# Reshaping a minibinder against an Asgard VOC domain protein

The surface covered by the binder was a stretch of strands and loops, with a helix at one edge, on a VOC domain-containing protein from the Asgard group. All structures and binding effects described here were computed, not measured.

Target: MVNKFTSSITFLRAKDLDETSAFYEEILNCPLILDQGSCRIYETSPSGSYLGFCSHTTPSKDPNSVCLTFVVATKKEVDEWHQLLKEKDVPIKNPPVEKDQFKIYNFFAADPNGYTIEIQAFLHPFPPE

Starting binder, 85 residues: GKYGYDYQRIFEFGREYLKDLDYEAILELVFNTFGWYGEEEAVEEFLKEIDEELKKATDEKEIKRLKLFKEAAEEVLEEIRKAKQ

Co-folded model of the target and the binder:
Amino acid sequence: MVNKFTSSITFLRAKDLDETSAFYEEILNCPLILDQGSCRIYETSPSGSYLGFCSHTTPSKDPNSVCLTFVVATKKEVDEWHQLLKEKDVPIKNPPVEKDQFKIYNFFAADPNGYTIEIQAFLHPFPPE
Amino acid sequence: GKYGYDYQRIFEFGREYLKDLDYEAILELVFNTFGWYGEEEAVEEFLKEIDEELKKATDEKEIKRLKLFKEAAEEVLEEIRKAKQ
């Protein structure tokens, strides 16, 4: 029997690794846990989720094919992140809104590479019981 | 709103951040609000809310912004409908 995966990392292409670190490490408070030179890996939650960014000469053809969703516990936390990102001059794409059909409270912003970031709270237990 | 939206937040965002009446910026706001989740019925409700705001608006800049919101919402609605075909 093959064991389950012990972890996963999503790798994306970055235009500028230092600018990416300034966003993810300093603004989003995601620690840089491994520097591989042309790639850097960030821990995106204390439960052990990860994003990696690698610099390349070939940029992404469609950065909007990806949405990077960061889940927080409450609507208040979504509002607090929205205010913080606004204060840091992060491009905010829309105000926080409640989506009753999906039972979420969320907004979208842009990272320095043009990827869409979503900050979201579920309005029900998650993961589901 | 019927789908949980407070559409005034969207109009307030436009007034605060989209002062130059840039259609592409307003389109981006509307797309990111409703487009990622394909919220056809919410956009239809938003269009009705824009029309109600237009009835009340007296400021020329706000009227122009609301007309751009309407055009953007119609474009996003069309894109959502195409994606569901």

The binder's first two helices lay against target I92 to P96, while its loops reached V97 to F102 and the strand face around F108. Each trial altered the incumbent, the best design up to then.

## 1. E39D

Binder E39 lay against target K99 and F102, forming a salt bridge with K99. The prediction was that, should E39D be made, recognition of the target would deteriorate. No reliable pose emerged. Aspartate keeps the charge but is a methylene shorter, so reach probably mattered.

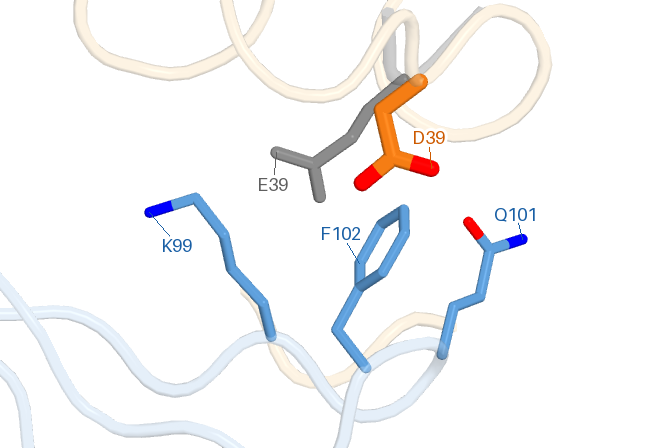
E39D near target K99, Q101 and F102, with the old side chain gray, the new one orange and target residues blue. These views use one predicted model apiece and draw its polar contacts as dashes; the discussion ignores those that don't recur across predictions.

## 2. Y17M+E28R

Binder Y17 rested on target K86 and hydrogen-bonded to it, while E28 grazed target K93. The computed binding call was a loss. The variant could not be placed with confidence. Methionine may have been a poor partner for one lysine, and arginine may have repelled the other.

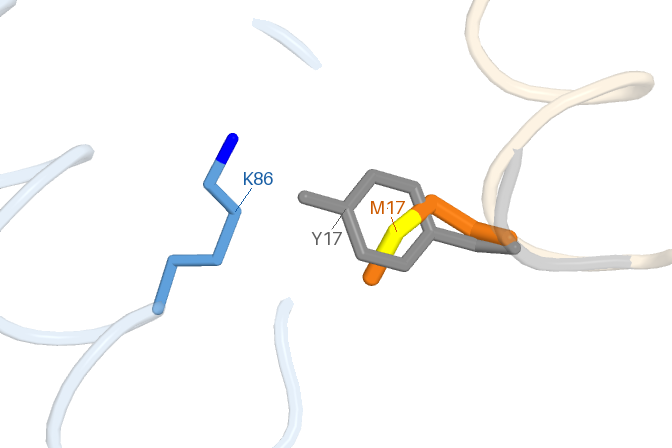
Y17M beside target K86, with the variant laid onto the earlier pose.

## 3. R9V+T33Y

Binder R9 lay along target P95 and hydrogen-bonded to Y105 and the P96 backbone. The backbone of binder T33 bonded to target K99. Together, the changes decreased predicted affinity. The pose was uncertain. Valine cannot make arginine's side-chain hydrogen bonds, though the bulky tyrosine could equally have been responsible.

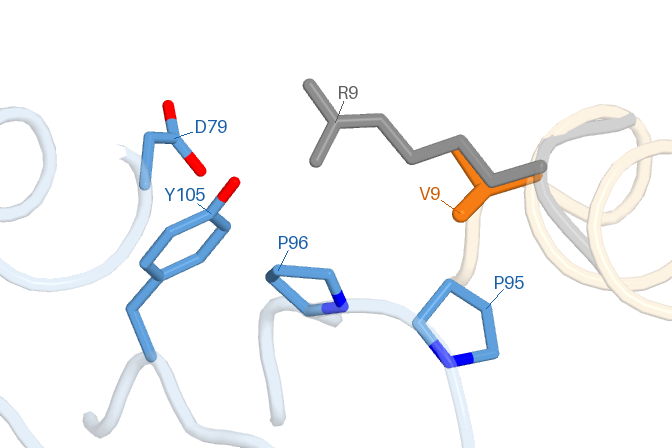
R9V near target D79, P95, P96 and Y105, overlaid on the earlier pose.

## 4. G4K

Binder G4, in the N-terminal loop, only brushed target E98 and D100. Introducing G4K left modelled affinity about the same, and the incumbent stayed. The lysine merely skimmed E98, although binder Y5 gained contact with target K99. Nearby acids were apparently not enough without a salt bridge.

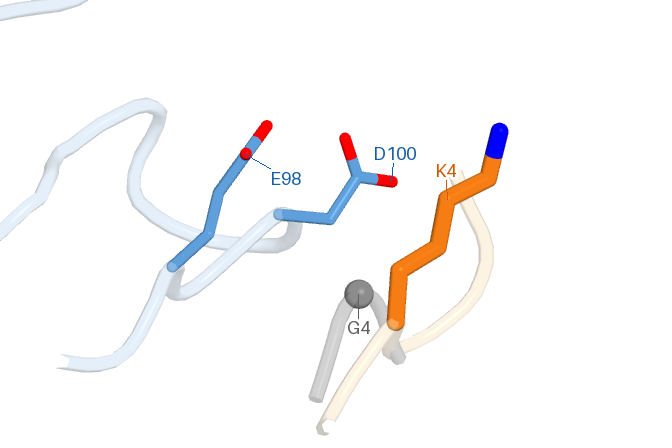
G4K beside target E98 and D100.

## 5. Y5T+R9K

Binder Y5 touched target V97 and hydrogen-bonded to K99, while R9 engaged P95, P96 and Y105. With both changes, recognition was predicted to improve greatly, and this became the incumbent. K9 kept arginine's contacts. T5 still touched V97 but exchanged the K99 bond for bonds to the E98 backbone, including a main-chain pairing. The smaller residue may have let the loop settle against the strand, though neither change was tested alone.

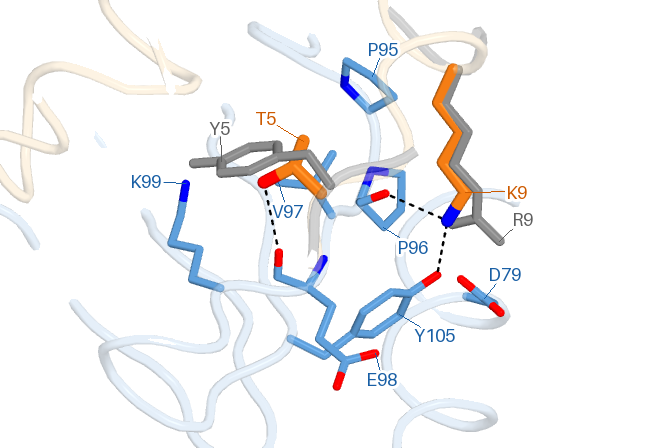
Y5T+R9K with target P95 through K99, D79 and Y105.

## 6. T5H+F13L

Binder T5 held target V97 and E98, and F13, on the first helix, covered target I92 through P95. The modelled call was a large loss. No dependable pose was found. Histidine may have disturbed the backbone pairing, or leucine may have covered too little of the target loop.

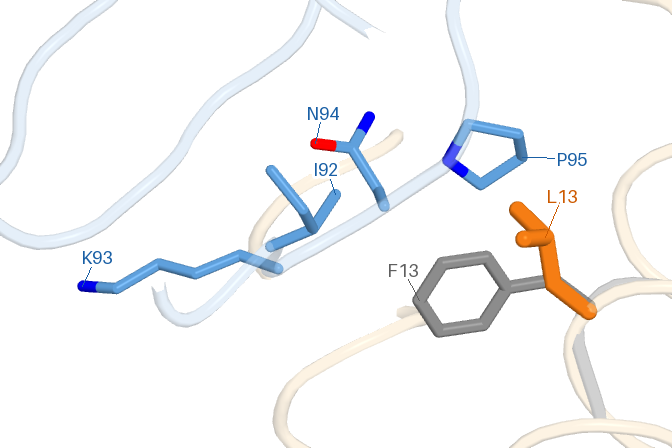
F13L against target I92 through P95, superimposed on the earlier pose.

## 7. Y3G+T5D

Binder Y3 paired backbones with target D100, next to T5's hold on V97 and E98. The changes lowered predicted affinity. Neither new residue kept a lasting contact. Binder D6 took up V97 and the E98 backbone, bringing like charges together, and binder Y37 lost target K99 and Q120. A more flexible, more acidic loop probably slipped along this acidic stretch.

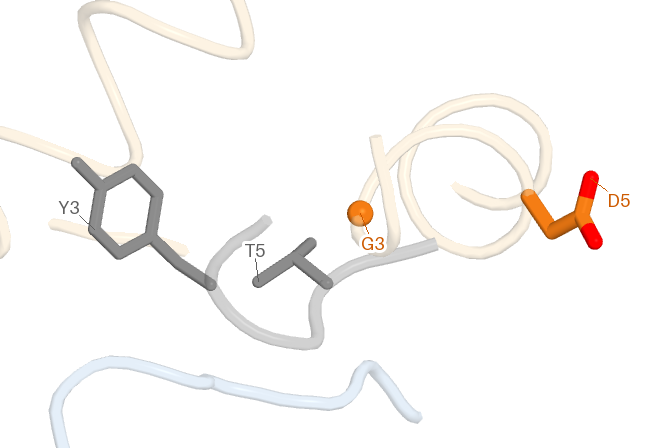
Y3G+T5D, with the old binder laid onto the new pose and no target residue close enough to draw.

## 8. F13Y+W36H

Binder F13 spanned target I92 through P95, while W36, in the loop after the second helix, contacted target N64, C67, F108 and T116. Introducing the pair reduced computed affinity. Of those partners, Y13 kept only P95 and H36 only F108. Binder N32 gained target N94, but T5 and Y37 lost contacts. Both replacements were more polar and presumably suited these surfaces less well.

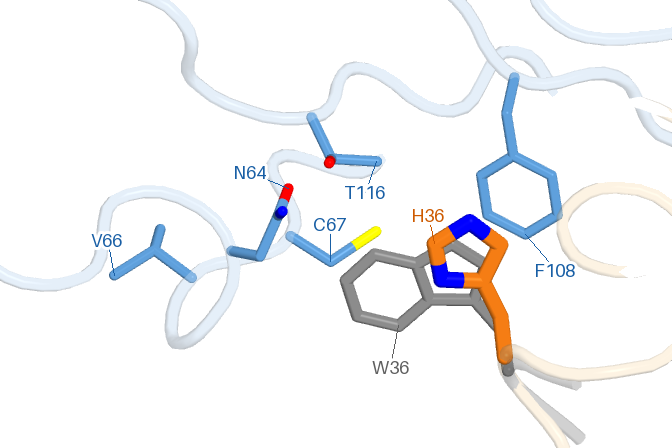
W36H among target N64, V66, C67, F108 and T116.

## 9. Y17E

Binder Y17 leaned on target K86, in the helix at the site's edge, and hydrogen-bonded to it. Recognition was expected to improve with Y17E, which joined the incumbent. The glutamate formed a salt bridge with K86. Charge pairing seemingly served this lysine better than a ring did, consistent with the earlier loss involving neutral methionine.

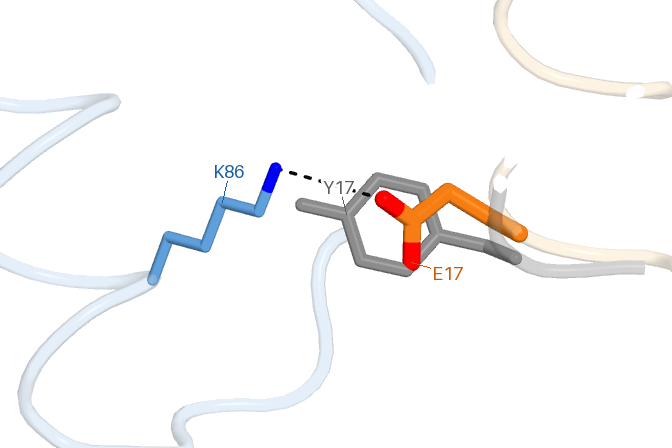
Y17E beside target K86.

## 10. D6P+F34R

Binder D6 made glancing contact with target V97, and F34, on the second helix, had no persistent target partner. The predicted call was a large loss. The pose was unresolved, and the old contacts explain little. Proline may have distorted the loop, or arginine may have upset the binder's own packing.

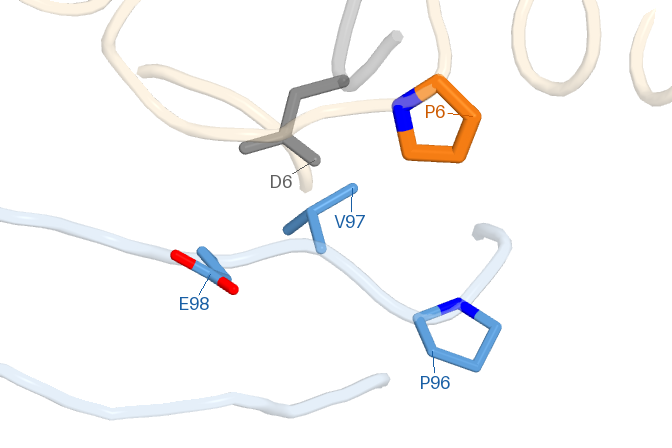
D6P near target P96, V97 and E98.

## 11. K9W

Binder K9 ran along target P95 to bond with Y105 and the P96 backbone. This change sharply decreased predicted affinity. No convincing pose remained. The site probably needs a slender, flexible hydrogen-bond donor, which lysine and arginine are and tryptophan and valine are not.

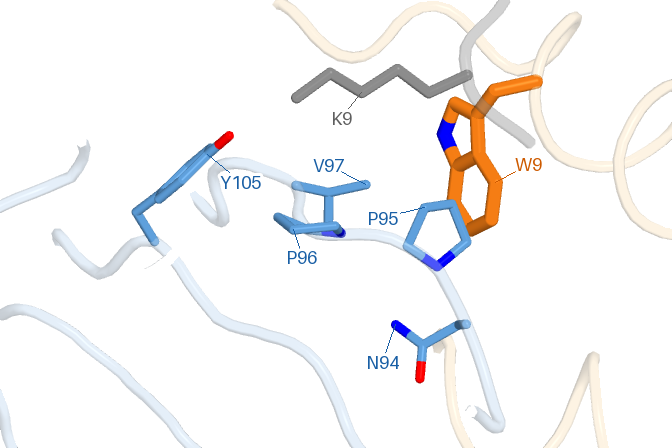
K9W near target N94 through V97 and Y105.

## 12. L29A+Y37W

Binder L29 touched target N94. Binder Y37 nestled among target F102, I104, F108 and E118, hydrogen-bonding to E118 and Q120. Introducing both changes greatly reduced modelled affinity. The binder's placement became uncertain. Alanine may have left a gap, while tryptophan added bulk and removed the hydroxyl, and their effects could not be separated.

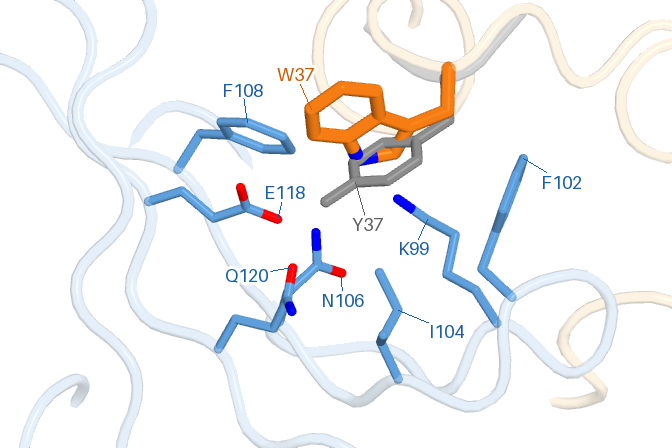
Y37W among target F102, I104, F108, E118 and Q120.

## 13. Y37Q

Here binder Y37 was changed alone, in its pocket between target F102, I104, F108, E118 and Q120. Recognition was predicted to deteriorate severely. Glutamine kept only the F102 contact and neither hydrogen bond. Tyrosine's ring likely both filled the hydrophobic pocket and carried its hydroxyl to the polar partners.

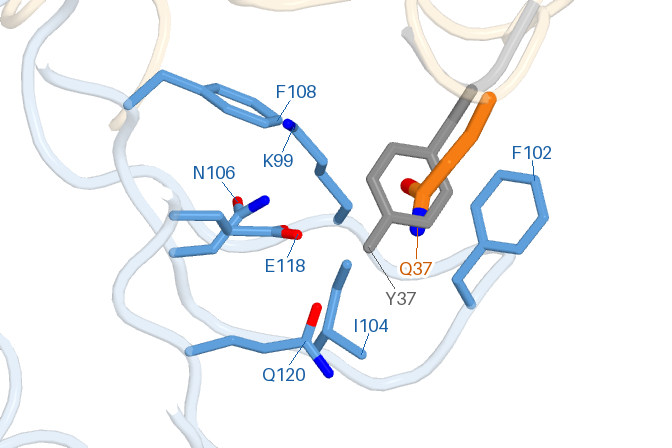
Y37Q with target F102, I104, F108, E118 and Q120.

## 14. E28D+E41G

Binder E28 lay just within reach of target K93, while E41, on the third helix, made no regular contact. The computed call was a gain, and both changes entered the incumbent. D28 formed a salt bridge with K93, which binder F13 now also touched, and G41 stayed off the target. The shorter acid may have positioned its charge better, though a contribution from glycine could not be excluded.

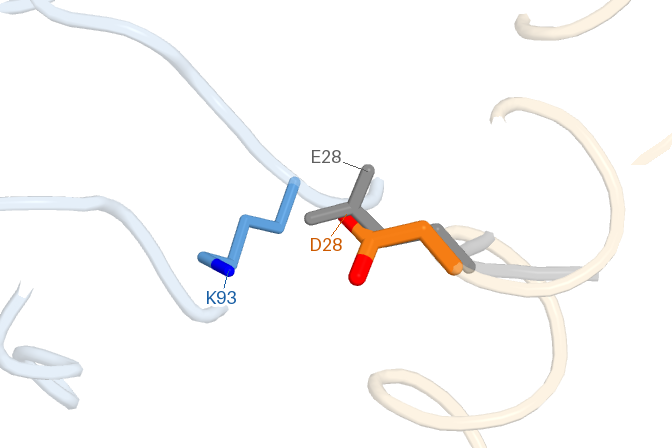
E28D beside target K93.

## 15. T33Y

Binder T33, late in the second helix, bonded to target K99 through its backbone. By itself, T33Y greatly decreased predicted affinity. No trustworthy pose resulted. Tyrosine could in principle make the same backbone bond, so crowding was the likelier cause. This change might also have accounted for the loss in trial 3.

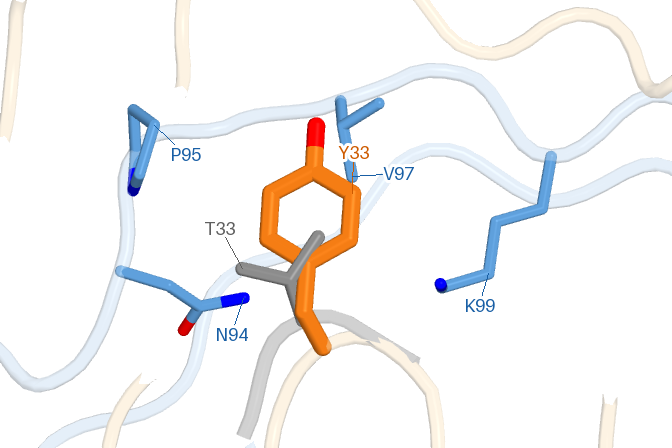
T33Y near target N94, P95, V97 and K99.

## 16. N32I+T33Q

Binder N32 sat against target K93 and F108, beside T33's backbone bond to K99. Introducing the pair strongly lowered computed affinity. Yet both residues kept those contacts, I32 added N94, and Q33 hydrogen-bonded to N94. The contacts did not explain the loss, although a longer side chain at position 33 may again have fitted poorly.

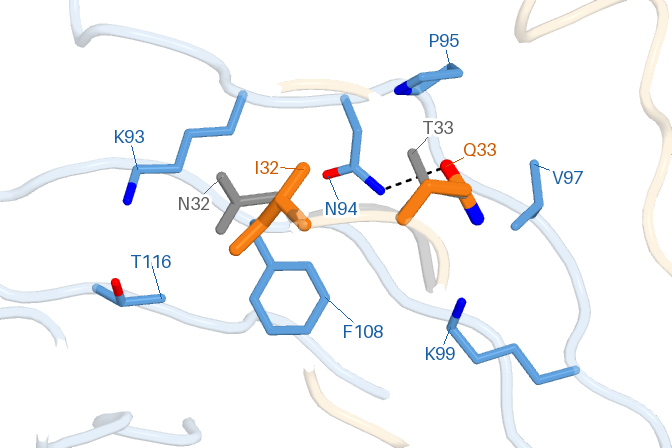
N32I+T33Q near target K93, N94, K99 and F108.

## What the target wants

The best design came from trial 14 and carried Y5T+R9K+Y17E+E28D+E41G. Its interface was modelled with confidence, and its predicted binding was far better than the starting design's.

Final binder: GKYGTDYQKIFEFGREELKDLDYEAILDLVFNTFGWYGEEGAVEEFLKEIDEELKKATDEKEIKRLKLFKEAAEEVLEEIRKAKQ

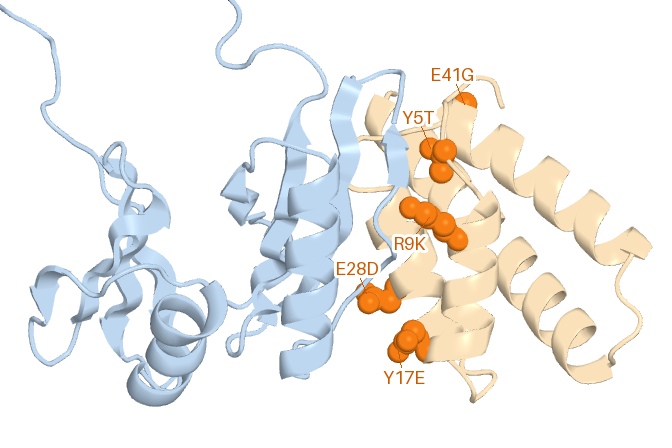
The final complex, with the target pale blue, the binder pale orange and side chains that differ from the start as orange spheres.

The predictions favor an aromatic center: binder Y37 filling the F102, I104 and F108 pocket and bonding to E118 and Q120, W36 against V66, C67 and F108, and F13 across I92 to P95. Y37 has the most direct support, since the other two were changed only in pairs.

Around that center, they favor acids of suitable reach facing the target's lysines: E17 for K86, D28 for K93 and E39 for K99. Binder position 9 suits a slender donor such as lysine, reaching target P96 and Y105. The N-terminal loop did best with Y3 and T5 bonded to the backbone of target D100 and E98, and the second helix with L29, N32 and a compact T33.

The predictions argue against bulk at binder positions 9 and 33, shortening E39, and giving up the Y37 ring. More tentatively, they disfavor added acid in the N-terminal loop and more polar rings at positions 13 and 36.